Antibody recognition of the His-Xaa-Ser system protein HxsD

The target was HxsD, a His-Xaa-Ser system protein from Verrucomicrobiota.

Target sequence: MLSKFSIDYIVQPQHNVRVFTHYTDDPVEVEDFLMHLLVSRTRIVAIRHDSVALTGHQFDKLLKNAAERIASTLLRESLSLDAELVKLRFGFAA

Starting antibody Fv, numbered sequentially along each chain: VH: QVQLVQSGAEVKKPGASVKVSCKAFGYTFIFYSIHWVRQAPGQGLEWVGWISPLLGLTRYAQKFQGRVTMTRDTSISTAYMELSRLRSDDTAVYYCARNSEPELPIIASWGQGTMVTVSS VL: DIQMTQSPSSVSASVGDRVTIACQASQYISDKLNWYQQRPGKAPQLLIYAADDLESGVPSRFSGSGSGTDFTLTINSLQPEDFATYYCQQNFGTPWTFGGGTKLEIK

Predicted structure:
Amino acid sequence: MLSKFSIDYIVQPQHNVRVFTHYTDDPVEVEDFLMHLLVSRTRIVAIRHDSVALTGHQFDKLLKNAAERIASTLLRESLSLDAELVKLRFGFAA
Amino acid sequence: QVQLVQSGAEVKKPGASVKVSCKAFGYTFIFYSIHWVRQAPGQGLEWVGWISPLLGLTRYAQKFQGRVTMTRDTSISTAYMELSRLRSDDTAVYYCARNSEPELPIIASWGQGTMVTVSS
Amino acid sequence: DIQMTQSPSSVSASVGDRVTIACQASQYISDKLNWYQQRPGKAPQLLIYAADDLESGVPSRFSGSGSGTDFTLTINSLQPEDFATYYCQQNFGTPWTFGGGTKLEIK
């Protein structure tokens, strides 16, 4: 019935502050969507797995992974490096 | 003013490939996802997939997985959709379209469409 | 895939009439329902997003309602420029899917 994952975030379309929810069954898309929210500087309210809000380490790990992927993407393009070389030079996790 | 300008009509034979371009104007290209939607003659709309230009992330409808590739060239603010192993039922107008807001996956601004005809 | 069923498939109405178009999802989709207008020979245009939010620049005679599986687009005081085909579309789960369309003919 409900998707396995949901992400609540805040958007101000036409100056109206509103909470939107993104739903997905795909754990890979959770991280991809968080990357999108971070790039857009969008406030993240909650991330849920099976309707239970993630807290602590799990929440922080997803956001850290998303942030590292953004940084890796930008560095690869700006320095014309492959992904493995960026990880080695900048100490990003695999 | 947001504008998406697509490449011209294409006629292809079954088994060939087509690559449609979508050049963006009037906004910062890398911050908005581009969707591709097609419409066969006299038929409804069918979502093909999307690409995030800054991040290079893509997602394709399962029926196109393995036949479609979405790419972009950020230096010229252009998105591309390539569809391979064409069949006659791929005959359609192909639209590119942009999200309403960077963070809202709501299709808002559309290109003019590119007719792709697949015939013997 | 989530199937979207629109009704009616076509409707004929006069200027000034109120027209209602229904859209039903094959499963729960929250408020992730958008409405598009497509005039002959043109690309679709967004009218309503998130079931009931009017897109900027769209006349207030258009309104949307519903949540879950049953949604409605209403056009109050129909105008000549409203001759078009209308599509509902869900963005709850990929692949995103559209209804079959409702062709609105103005007498």

All structures and binding outcomes described here were predicted by computation, and none was measured in an experiment.

The first candidate, VH L55S, increased predicted affinity greatly and became the incumbent. The leucine, in CDR-H2, had rested against target M35. Serine kept that contact, hydrogen-bonded to target D32 and made a backbone hydrogen bond with target R69. Nearby, VH S52 also bonded to D32 and VH L54 settled onto target M35 and H36, although VH R72 lost a salt bridge to target E77. A small hydroxyl side chain probably suited the carboxylate and let the loop sit closer to the target helix.

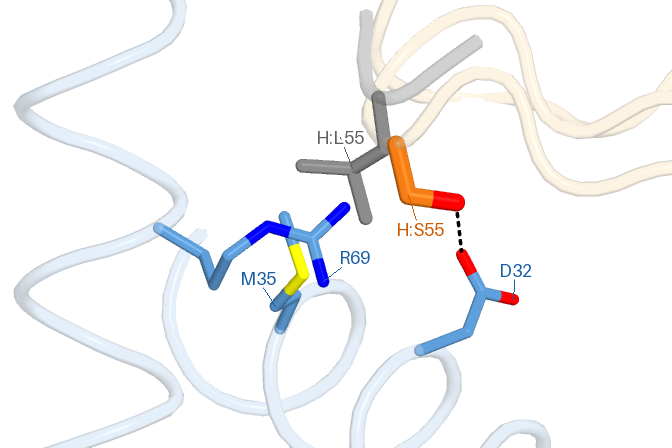
VH L55S beside target D32, M35 and R69, with the old binder laid onto the new pose, the old side chain gray, the new one orange and target residues blue. These views use one predicted model apiece and draw its polar contacts as dashes; a bond that most other predictions lack is treated as absent in the text.

With VH E103G, predicted affinity decreased. Glycine preserved the backbone hydrogen bond from this CDR-H3 position to target Y9, but gave up the glutamate's packing against that tyrosine. The side chain therefore seemed to contribute in its own right, and glycine may also have loosened the loop.

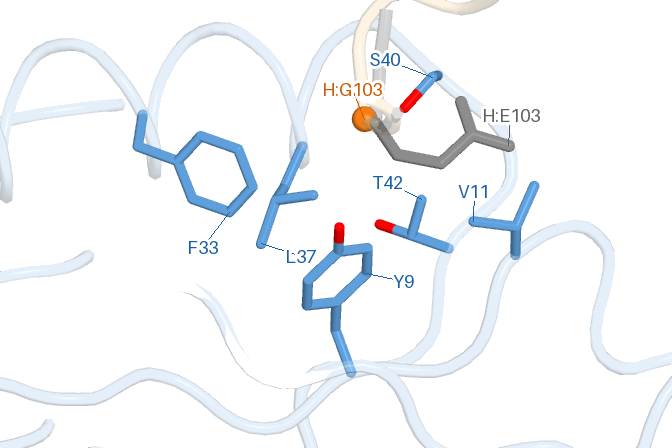
VH E103G with target Y9, V11, F33, L37, S40 and T42.

VH R59Y lowered predicted affinity. The CDR-H2 arginine had formed salt bridges with target D26 and E29, whereas tyrosine offered packing and a hydrogen bond to D26 alone. VH W50 gained contact with E29, but VH S55 lost its bond to target R69. A neutral ring was apparently a poorer partner for this acidic patch than a positive charge.

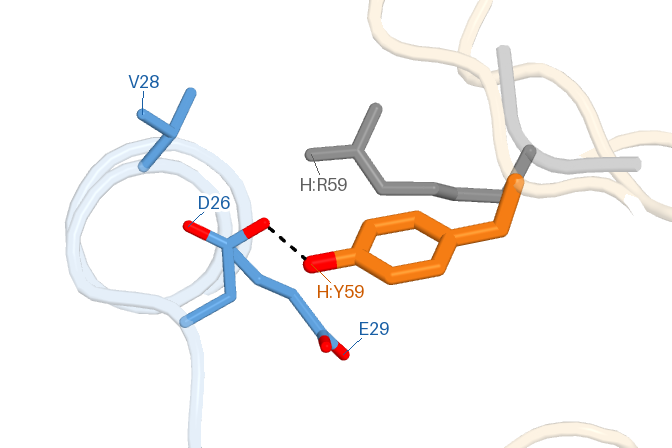
VH R59Y near target D26, V28 and E29.

The pair VH L57Y + VL D53E increased predicted affinity, and both mutations passed into the incumbent. In CDR-H2, tyrosine retained the leucine's contacts with target V28, E29 and D32 and reached far enough to hydrogen-bond to D26. In CDR-L2, the longer glutamate kept the salt bridge to target R18 while also lying against that residue and target P13. Each mutation extended an existing interaction, so the gain could not be assigned to either alone.

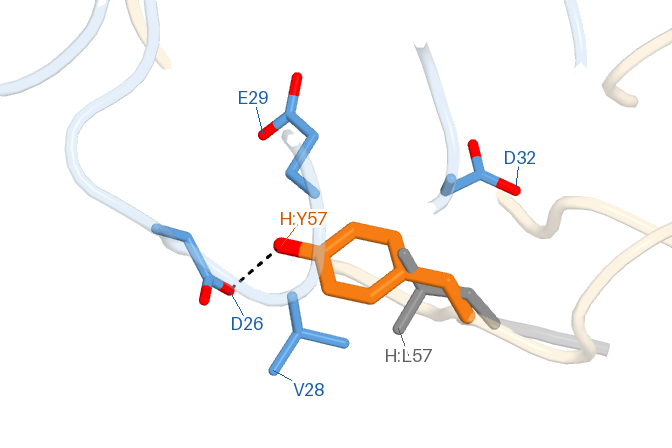
VH L57Y with target D26, V28, E29 and D32.

Predicted affinity fell sharply with VH S52D. The CDR-H2 serine had hydrogen-bonded to target D32, and the mutant could not be placed reliably on the target, leaving no new contacts to interpret. The likely cause was repulsion, since a carboxylate would now face another carboxylate where a donor had been.

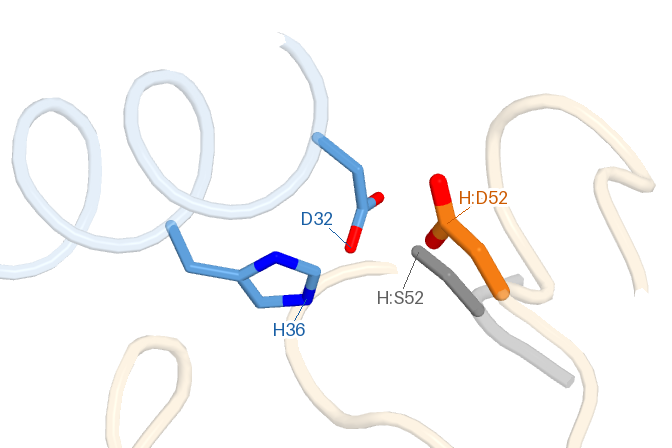
VH S52D laid onto the earlier design's pose, beside target D32 and H36.

VH S52T + VL L54F left predicted affinity essentially unchanged, and the incumbent stayed. Threonine kept the hydrogen bond to target D32 and added packing there and on H36, while VH S55 lost its packing on D32 and its bond to target R69. At VL position 54, in CDR-L2, either residue only grazed target Q14. Conserving the hydroxyl seemed to be tolerated, with gains and losses roughly cancelling.

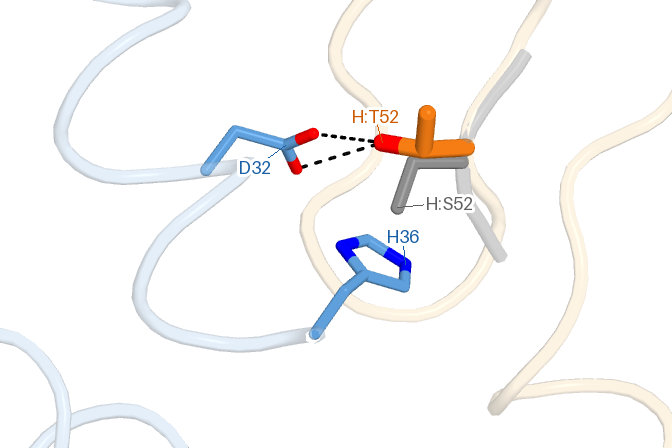
VH S52T beside target D32 and H36.

Combining VH R59Y + VH E103L brought a large decrease in predicted affinity. The arginine by now only brushed target D26 and E29, and tyrosine found no lasting contact. Leucine lay against target F33, H36 and L37, but abandoned the glutamate's hold on target Y9 and its hydrogen bond to S40. The new hydrophobic contacts apparently did not replace those anchors, although VH R59Y had been unfavorable earlier and may have shared the blame.

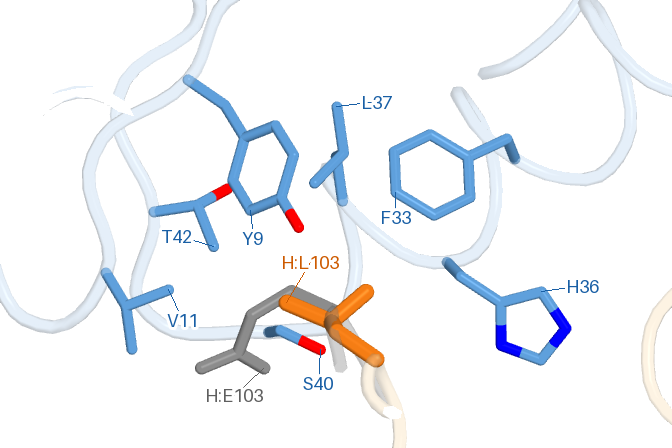
VH E103L among target Y9, F33, H36, L37 and S40.

The candidate VH Y57G decreased predicted affinity. Removing the ring erased the hydrogen bond to target D26 and the packing across D26, V28, E29 and D32, leaving only a faint touch on D32. VH S52 also switched its bond from target D32 to H36, and VH S55 let go of target R69. The tyrosine thus seemed both to cover the surface and to position its neighbors.

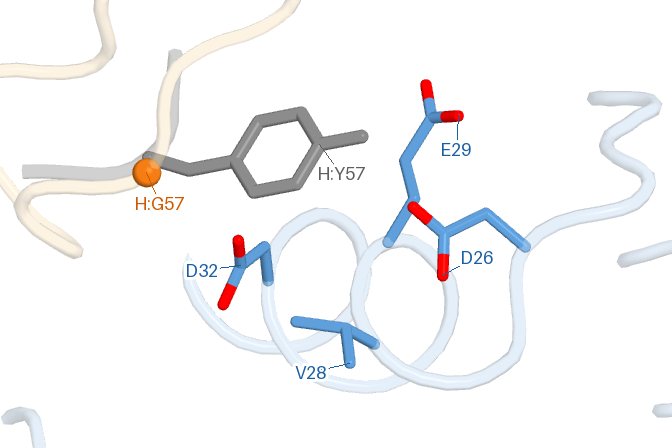
VH Y57G with target D26, V28, E29 and D32.

At the same position, VH Y57R reduced predicted affinity. Arginine formed a salt bridge with target D32 and still touched V28, but lost D26 and E29 and came close to the positive charge of target R69. As with glycine, VH S52 and VH S55 gave up their respective bonds to D32 and R69. A complementary charge did not appear to make up for disturbing that network.

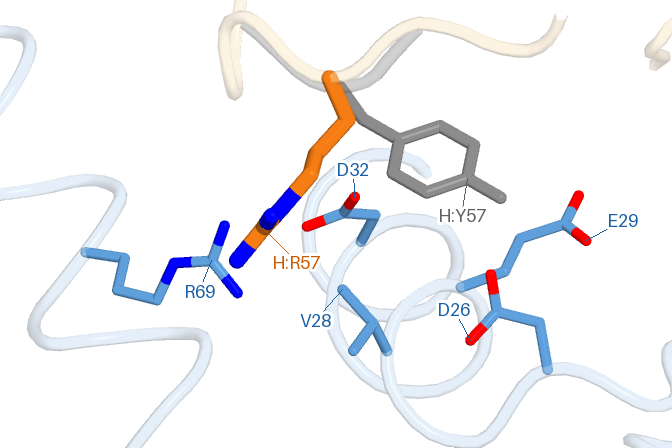
VH Y57R near target D26, V28, E29, D32 and R69.

For VH Y57R + VH E103D, predicted affinity decreased steeply. Arginine again paired with target D32, and VH S52 again lost its bond there. Aspartate kept the backbone bond to target Y9 but no longer packed against it, touching V11, S40 and T42 instead and hydrogen-bonding to T42 in place of S40. Because VH Y57R alone had cost less, the shorter acid probably added to the loss, suggesting that reach mattered at position 103 even with the charge conserved.

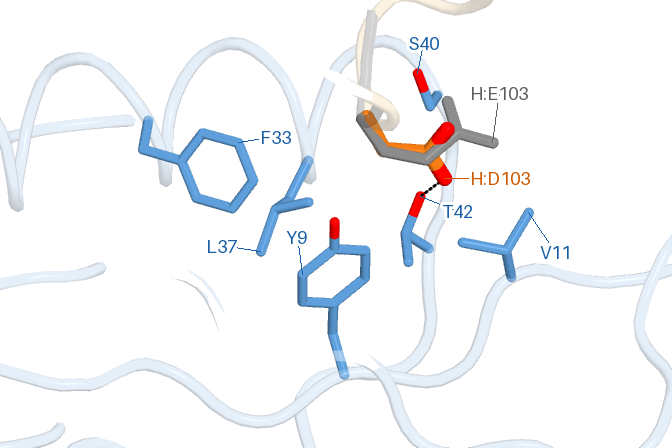
VH E103D with target Y9, V11, S40 and T42.

VH S55R + VL S30N produced a decrease in predicted affinity. Arginine gained a salt bridge to target E31, but sacrificed the serine's hydrogen bonds to target D32 and R69 and set a like charge beside R69. VH L54 also came away from target H36 and V39. In CDR-L1, asparagine turned a marginal contact with target Y23 into packing and a hydrogen bond. The bulky arginine was the more plausible cause, though neither mutation was tried alone.

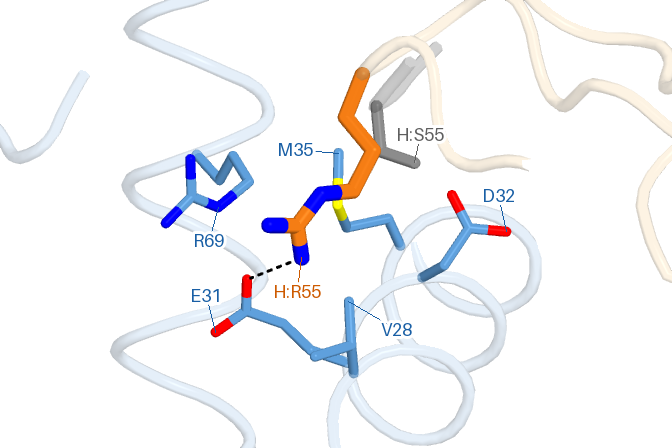
VH S55R beside target E31, D32, M35 and R69.

Predicted affinity went down with VH S33N + VH L54F. Asparagine, in CDR-H1, hydrogen-bonded to target H36, which serine had scarcely reached. Phenylalanine stayed on target M35 but exchanged the leucine's packing on H36 and V39 for I70 and T73, and the adjacent VH S55 lost its packing on target D32 and M35 and its bond to R69. The larger ring may have displaced the loop, but its effect could not be separated from that of the asparagine.

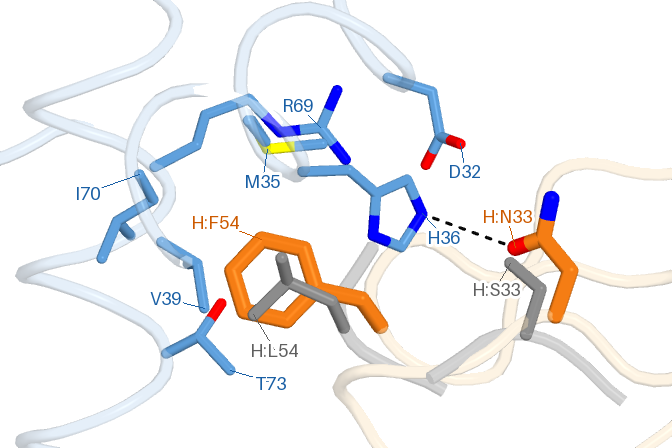
VH S33N + VH L54F with target M35, H36, V39, I70 and T73.

VH I30L + VH E101G raised predicted affinity, and this candidate became the incumbent. In CDR-H1, isoleucine had only skimmed target T73, L74 and E77, whereas leucine packed against T73. Position 101, in CDR-H3, had no stable contact before or after, though VH E103 gained packing on target S40 and VH L104 lost it on target V11. Glycine might have helped indirectly, by relaxing the loop or removing a charge, but the contacts did not establish which mutation was responsible.

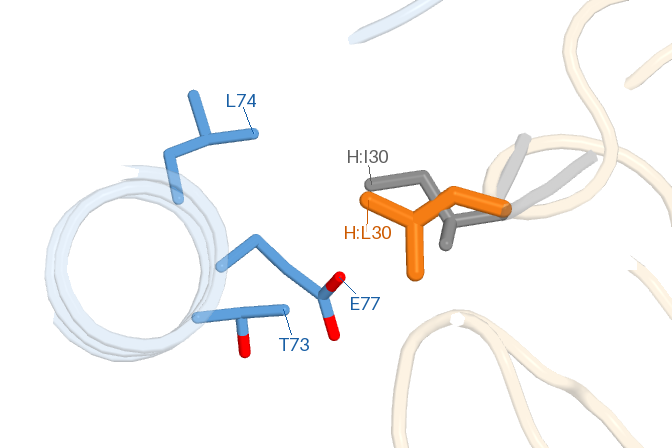
VH I30L near target T73, L74 and E77.

VL D52T made no appreciable difference to predicted affinity and was not carried forward. The CDR-L2 aspartate had formed a salt bridge with target R18, which threonine hardly touched, and the backbone bond from VL A50 to R18 also disappeared. These losses did not explain the neutral result. Possibly VL D31 and VL E53 already satisfied that arginine.

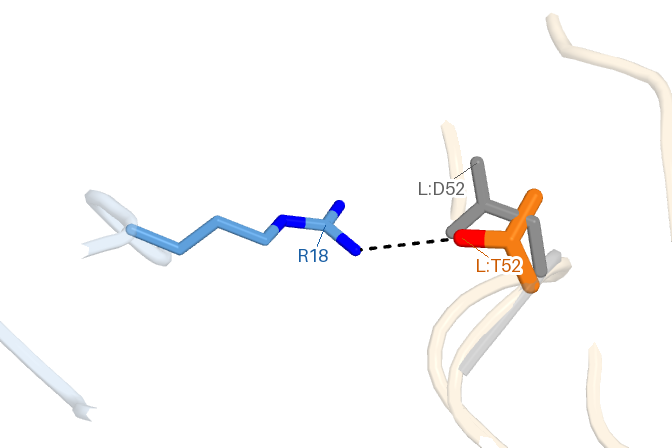
VL D52T beside target R18.

A large decrease in predicted affinity followed VH S33Q + VH S55E. Glutamine, like the serine before it, made only glancing contact around target H36. Glutamate formed a salt bridge with target R69 and stayed on M35, but lost the hydrogen bond to D32, while VH L54 slipped off target V39. Although the mutations were not separated, the result fitted a need for a small, neutral donor at position 55, next to the target's carboxylate.

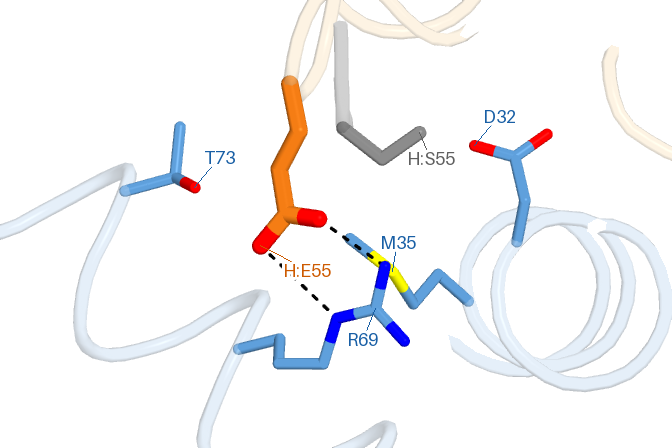
VH S55E with target D32, M35, R69 and T73.

With VH L54D + VL Y49V, predicted affinity decreased greatly. The leucine had lain across target M35, H36 and V39, and the framework tyrosine against target F20. No dependable model of the new complex emerged. Placing a charge on a largely nonpolar patch and shrinking an aromatic contact could each have been costly.

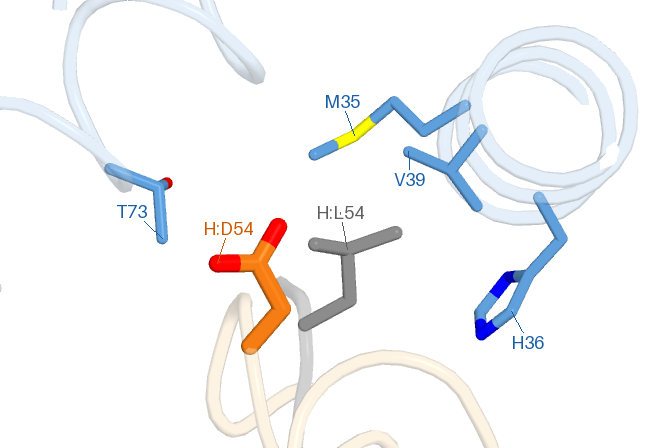
VH L54D laid onto the earlier design's pose, near target M35, H36, V39 and T73.

VH S52Y + VL A50Y decreased predicted affinity. The VH tyrosine lay against target D32 and H36 without the serine's hydrogen bond to D32, and VH L54 shifted from target H36 and V39 toward T73. The VL tyrosine, in CDR-L2, kept contact with target F20 but lost the backbone bond to R18. Either ring, or both, may have crowded a site better served by a small residue.

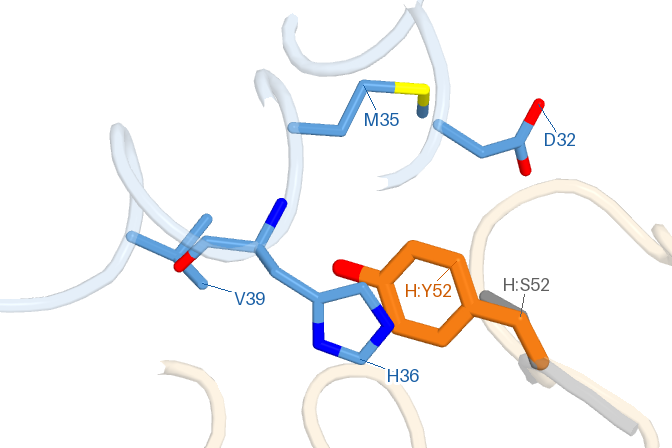
VH S52Y beside target D32, M35, H36 and V39.

The best design overall carried VH I30L + VH L55S + VH L57Y + VH E101G + VL D53E. Its predicted affinity was far above that of the starting antibody, and its interface was modelled with confidence.

Final sequence: VH: QVQLVQSGAEVKKPGASVKVSCKAFGYTFLFYSIHWVRQAPGQGLEWVGWISPLSGYTRYAQKFQGRVTMTRDTSISTAYMELSRLRSDDTAVYYCARNSGPELPIIASWGQGTMVTVSS VL: DIQMTQSPSSVSASVGDRVTIACQASQYISDKLNWYQQRPGKAPQLLIYAADELESGVPSRFSGSGSGTDFTLTINSLQPEDFATYYCQQNFGTPWTFGGGTKLEIK

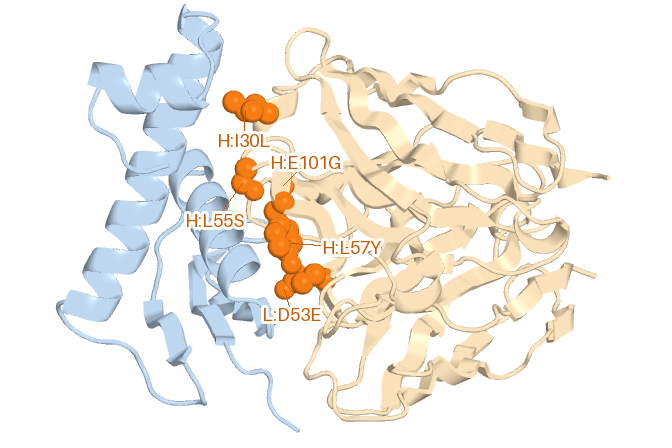
The whole final complex, with the target pale blue, the binder pale orange and the side chains that differ from the start as orange spheres.

The predictions favored, above all, a CDR-H2 fitted closely to the target surface from D26 to V39. That meant small hydroxyl residues at VH 52 and VH 55 to hydrogen-bond with target D32, leucine at VH 54 against target M35, H36 and V39, and tyrosine at VH 57 reaching target D26 and E29. Arginine was preferred to tyrosine at VH 59. In CDR-H3, glutamate at VH 103 had the reach to lie against target Y9, and glycine at VH 101 was favored together with leucine at VH 30, which met target T73. VL supplied acids around target R18, of which VL D52 appeared dispensable, and aromatic contacts from VL Y49 and VL F92 to target F20 and Y23.

The predictions disfavored candidates with an acid at VH 52, 54 or 55, a large ring at VH 52 or 54, a long side chain at VH 55, glycine or arginine at VH 57, or a shorter or nonpolar residue at VH 103, although several of these were seen only in pairs. New salt bridges from VH 55 or VH 57 never improved predicted affinity, and each came at the expense of the hydrogen bonds around target D32.